# Mutating a minibinder against an LCCL domain-containing protein

The target is an LCCL domain-containing protein from Agaricales fungi, possibly just one domain of it, and the binder has 64 residues. All structures and outcomes here are computed, with no experiment to confirm them.

Target sequence: MAAPSDFTTLNLSGNWVMNKSLSDSTEEILTLQGMGWLKRKAISIGTITVNLKHYKDDGGVEHIDIEQFITGGIPASNEMRTLDWTPRESDDKTFGQVIGKTRRAKAEELDVEFLKNGWTPDTLEQGLVHSYVESNTPKSGTSWIASQTWGFETINGERRYARHLKFTGPKGEDIEARLVYDYLGPLDV

Starting binder: MSLEELIEVILILIVAFQDLLELAKETRDATDPEEKRRLERELDIRADEYDEYKQNWLERLRNQ

The binder lays two helices against a target helix. From helix 1, L11, I12 and V15 pack on target I45, while A16 and L20 touch target W37. Binder E8 hydrogen-bonds to target T47 and T71, and binder D19 forms a salt bridge with target K41. From helix 2, R46, E49 and Y50 surround target W37, and Y53 reaches target L38 and G72.

Each design mutates the current lead, the best design so far, and is compared with it.

## R46M

Q: What happens with methionine at binder position 46?

A: Predicted affinity is lower. Methionine still packs on target W37 and removes a positive charge near target R40. However, binder L11 loses target I45, and binder E49 loses its hydrogen bond to the target's L38 backbone. The starting design stays.

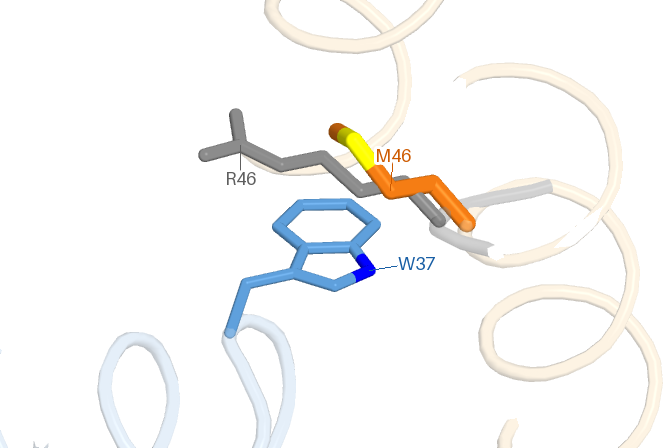
R46M beside target W37, with the old side chain gray, the new one orange and target residues blue. Each close-up shows one of several predicted models, with close polar atoms joined by dashes; a bond that most other predictions lack is treated as absent in the text.

## E5D

Q: How does a shorter acid early in helix 1 fare?

A: E5D is predicted to boost binding. Glutamate only grazes target T71 and G72, whereas aspartate packs on G72. Binder E8 gains a hydrogen bond to the target's T47 backbone, and binder W57 and R60 reach target I74. These gains seem to outweigh binder Y53's lost hydrogen bond to the target's G72 backbone. This becomes the current lead.

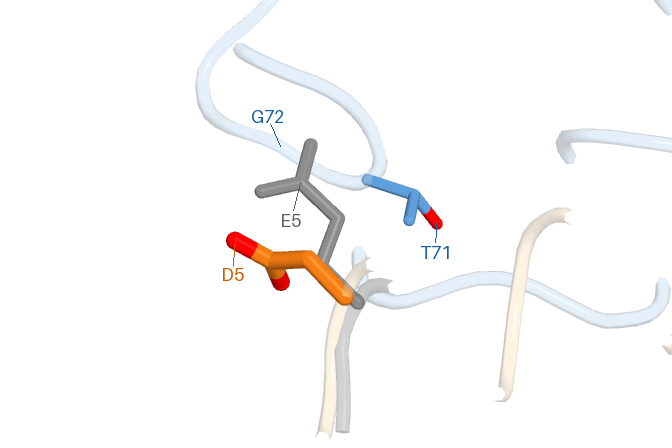
E5D with target T71 and G72.

## Y53F

Q: What follows from removing this helix 2 hydroxyl?

A: Predicted binding is sharply reduced, so tyrosine stays. Phenylalanine keeps the packing on target L38 and adds target A42 and I74. Since the tyrosine makes no hydrogen bond to the target in the current lead, the contacts leave the drop unexplained.

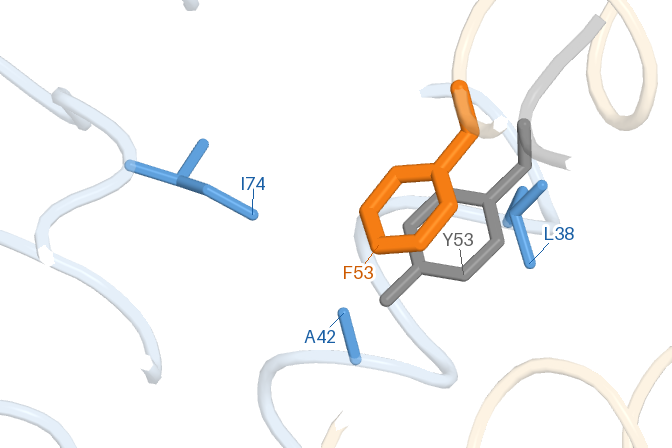
Y53F with target L38, A42 and I74.

## E49W

Q: What does tryptophan do at binder position 49?

A: The design is predicted to bind far more weakly, and it has no reliable placement. Glutamate packs on target G36 and W37 and hydrogen-bonds to the backbone of target W37 and L38. Backbone NH groups at the start of a helix suit a carboxylate, which a bulky indole probably cannot replace.

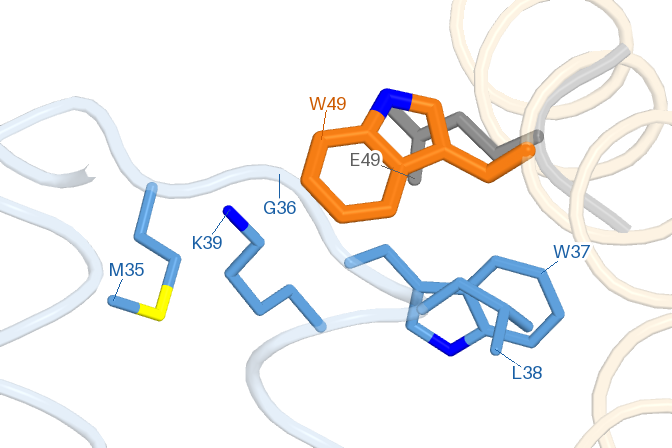
E49W laid onto the earlier pose, with target M35 through K39.

## E8K + Y50G

Q: How do a charge reversal in helix 1 and a glycine in helix 2 combine?

A: Predicted affinity is much lower, and the binder's position becomes uncertain. The pair removes the carboxylate bonded to target T47 and T71 and the ring packed on target W37 and L38. Glycine may also loosen the helix. Either mutation could be responsible.

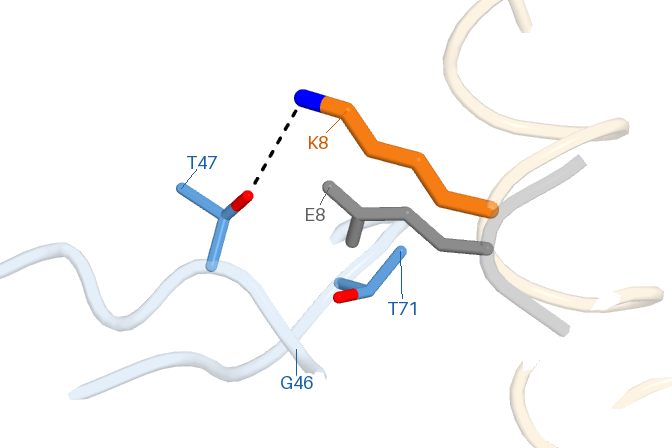
E8K with target G46, T47 and T71.

## D19E + A30E

Q: What comes of glutamates in helix 1 and the binder's loop?

A: Predicted binding is improved. Binder E19 keeps aspartate's salt bridge to target K41, now packs on that lysine, and trades packing on target W37 for a hydrogen bond. Binder V15 loses its contact with target K41. Position 30 has no lasting target contact before or after, so the longer reach at 19 is the likelier cause, though neither mutation is tested alone. Both join E5D in the current lead.

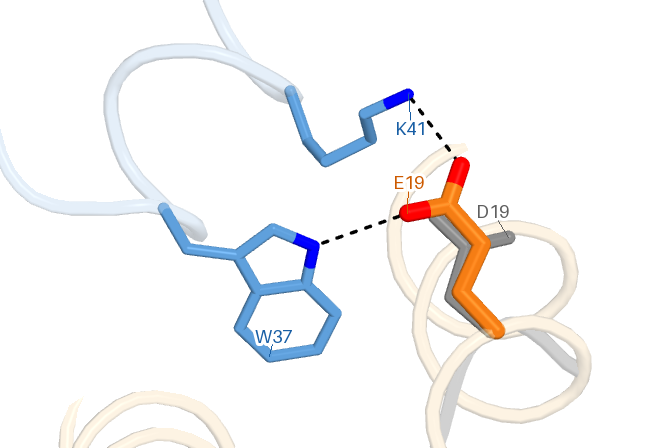
D19E with target W37 and K41.

## R46V

Q: How does a short, branched residue fare at binder position 46?

A: R46V is predicted to diminish binding greatly. Valine still touches target W37, but binder L20 no longer does. As with methionine, removing the like charge near target R40 brings no net benefit. Arginine may support the surrounding packing better than either.

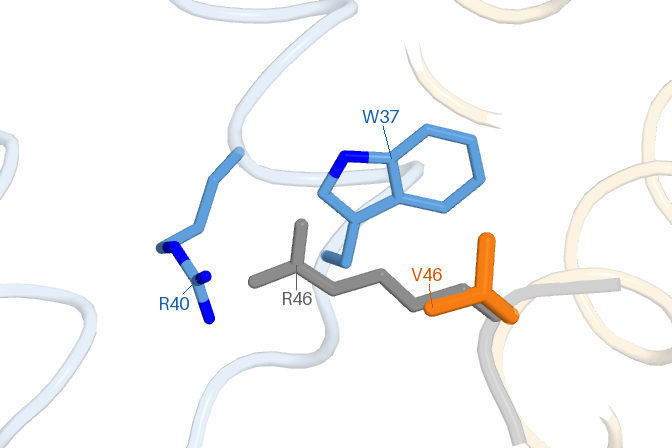
R46V with target W37 and R40.

## E49H

Q: What about histidine at binder position 49?

A: Predicted affinity is far lower. Histidine merely brushes target L38, giving up glutamate's packing on target G36 and W37 and both backbone hydrogen bonds. The ring can accept a hydrogen bond, but apparently lacks the charge or geometry for this site.

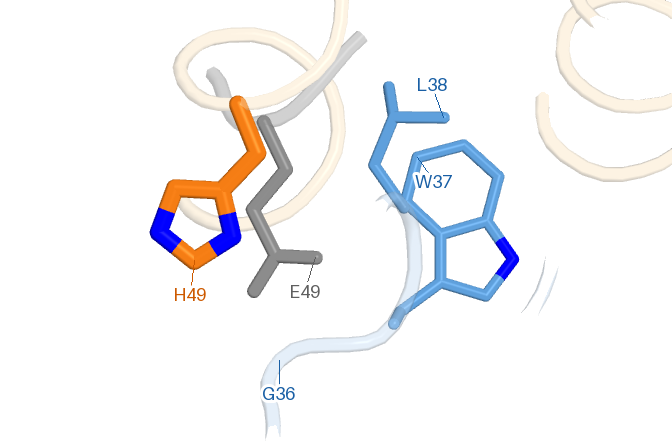
E49H with target G36, W37 and L38.

## A16R + E19A

Q: What happens when helix 1 gains an arginine and sheds an acid?

A: The pair is predicted to bind much more weakly, with no dependable pose. A large cation replaces the alanine against target W37, while E19A removes the groups that bond to target W37 and K41. This design alone cannot separate the two effects.

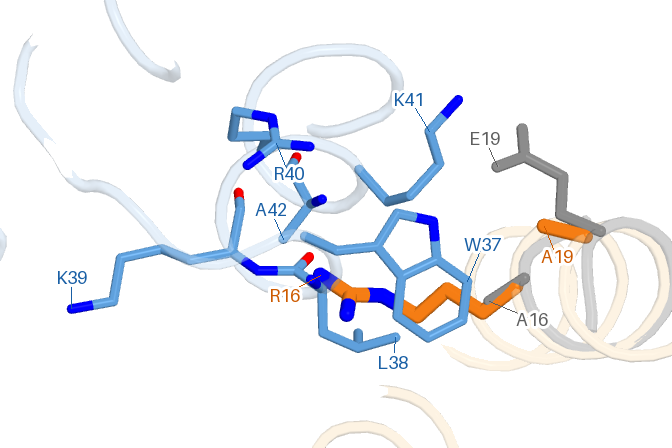
A16R + E19A laid onto the earlier pose, with target W37 through A42.

## E49T

Q: How does a small hydroxyl side chain do at binder position 49?

A: Predicted binding is reduced. Threonine packs on target L38 but makes neither of glutamate's backbone hydrogen bonds, probably because it is short and uncharged. Binder Y50 also loses its packing on target L38.

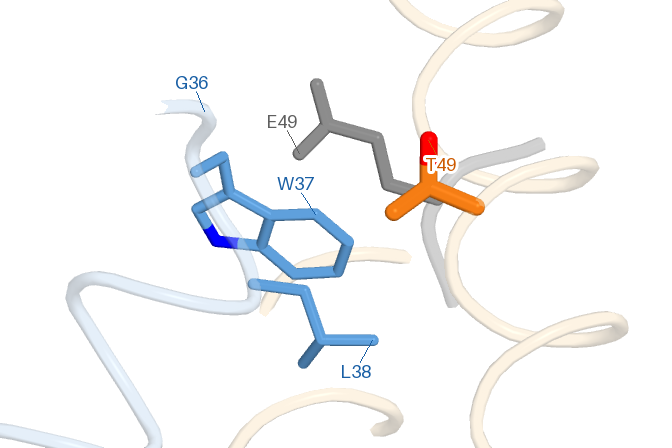
E49T with target G36, W37 and L38.

## A16R

Q: What does this mutation do by itself?

A: Predicted affinity is again much lower, and the binder has no trustworthy placement. A16R therefore suffices for a large drop, leaving the cost of E19A unknown. Where alanine fits against target W37, arginine probably crowds the interface and brings positive charge near target K41.

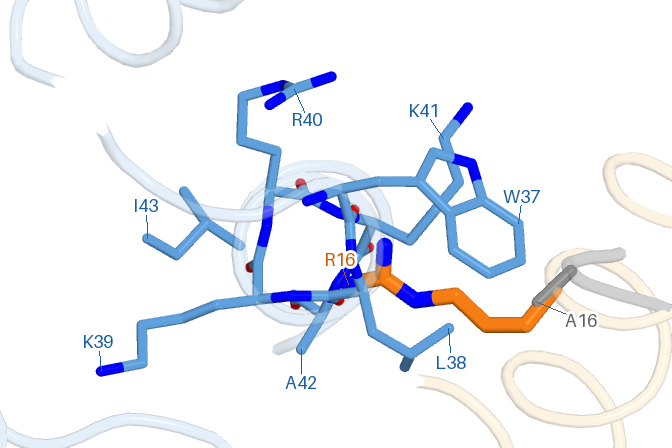
A16R laid onto the earlier pose, with target W37 through I43.

## I12L

Q: What follows from swapping isomers in helix 1?

A: I12L is predicted to diminish binding sharply. Isoleucine packs on target A42 and I45, while leucine keeps A42 but trades I45 for target L38 and K41. Binder E8, E19 and Y50 lose packing on target G46, K41 and L38, respectively. Moving the branch point seems to disturb the fit across both helices.

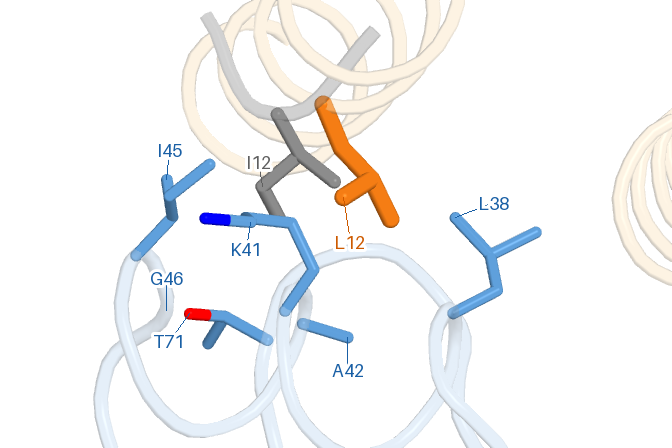
I12L with target L38, K41, A42, I45, G46 and T71.

## E49R

Q: What does reversing the charge at binder position 49 do?

A: The design is predicted to bind far more weakly. Arginine touches only target L38, the backbone hydrogen bonds vanish, and the binder shifts. Binder Y50 leaves target W37 and L38, and binder E19 stops packing on target K41. A positive hydrogen-bond donor is probably a poor partner for backbone NH groups.

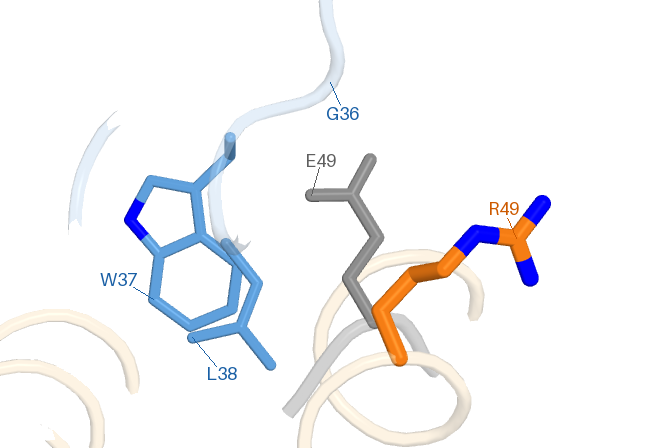
E49R with target G36, W37 and L38.

## D5M + V15L

Q: How do two larger, nonpolar residues in helix 1 fare?

A: Predicted binding is greatly reduced. Methionine loses aspartate's contact with target G72, while leucine packs on target I45 as valine does. Binder Y53 and W57 gain contacts with target G72 and G73, respectively, but binder E8 loses its packing on target G46 and T71 and its bond to the target's T47 backbone. That loosening may explain the drop, though neither mutation is isolated.

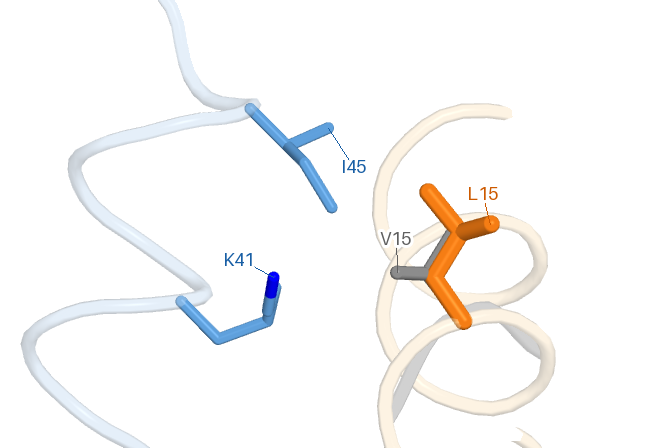
V15L with target K41 and I45.

## E8K + R46Y

Q: What happens with lysine in helix 1 and tyrosine in helix 2?

A: Predicted affinity is much lower. Lysine still packs on target G46 and hydrogen-bonds to target T47, but lacks glutamate's links to target T71 and the T47 backbone. Tyrosine, like arginine, packs on target W37. Binder M1 reaches target G72, while binder E19 stops packing on target K41. Either mutation, or both, could carry the cost.

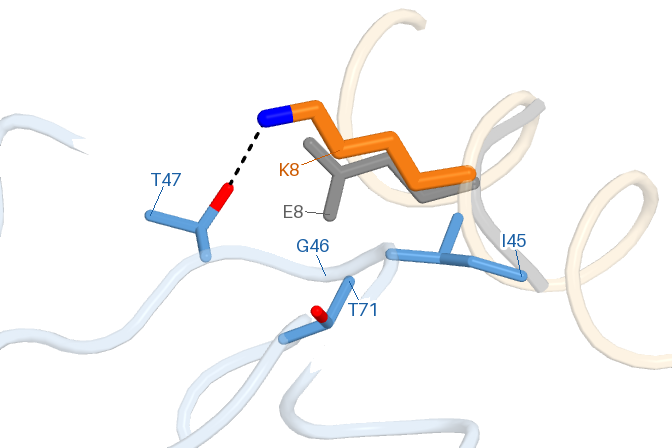
E8K with target I45, G46, T47 and T71.

## The final design

The best design carries E5D + D19E + A30E. It is predicted to bind much more tightly than the start, with a confidently modelled interface.

Final binder: MSLEDLIEVILILIVAFQELLELAKETRDETDPEEKRRLERELDIRADEYDEYKQNWLERLRNQ

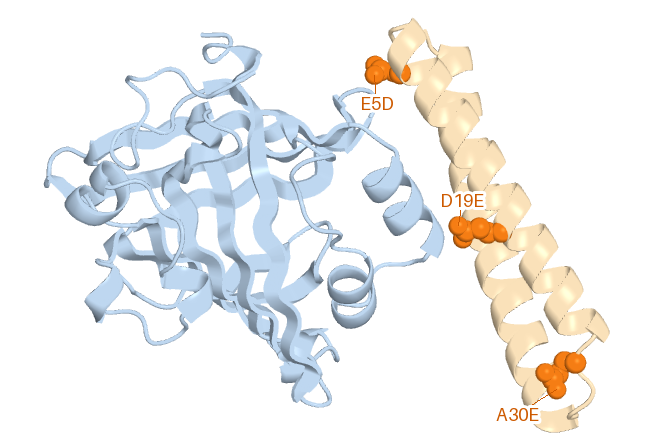
The final complex, with the target pale blue, the binder pale orange and side chains that differ from the start as orange spheres.

## What this target wants

The predictions favor acidic side chains at several binder positions. The clearest is E49, which bonds to the backbone of target W37 and L38 and outperforms all four replacements. Binder D5 suits target G72. Binder E8 bonds to target T47 and T71, and binder E19 to target W37 and K41, though these two are only changed alongside other mutations.

Between them, the predictions favor closely fitted packing: a small A16 against target W37, and the beta-branched I12 against target A42 and I45. Binder L11, V15, L20 and Y50 add hydrophobic contact, while binder W57 and R60 cover target I74. Binder R46 and Y53 are preferred for reasons the contacts do not settle.

On these predictions, avoid losing the carboxylate at 49, placing arginine at 16, or making 46 nonpolar. Even conservative swaps such as I12L and Y53F carry a large predicted cost.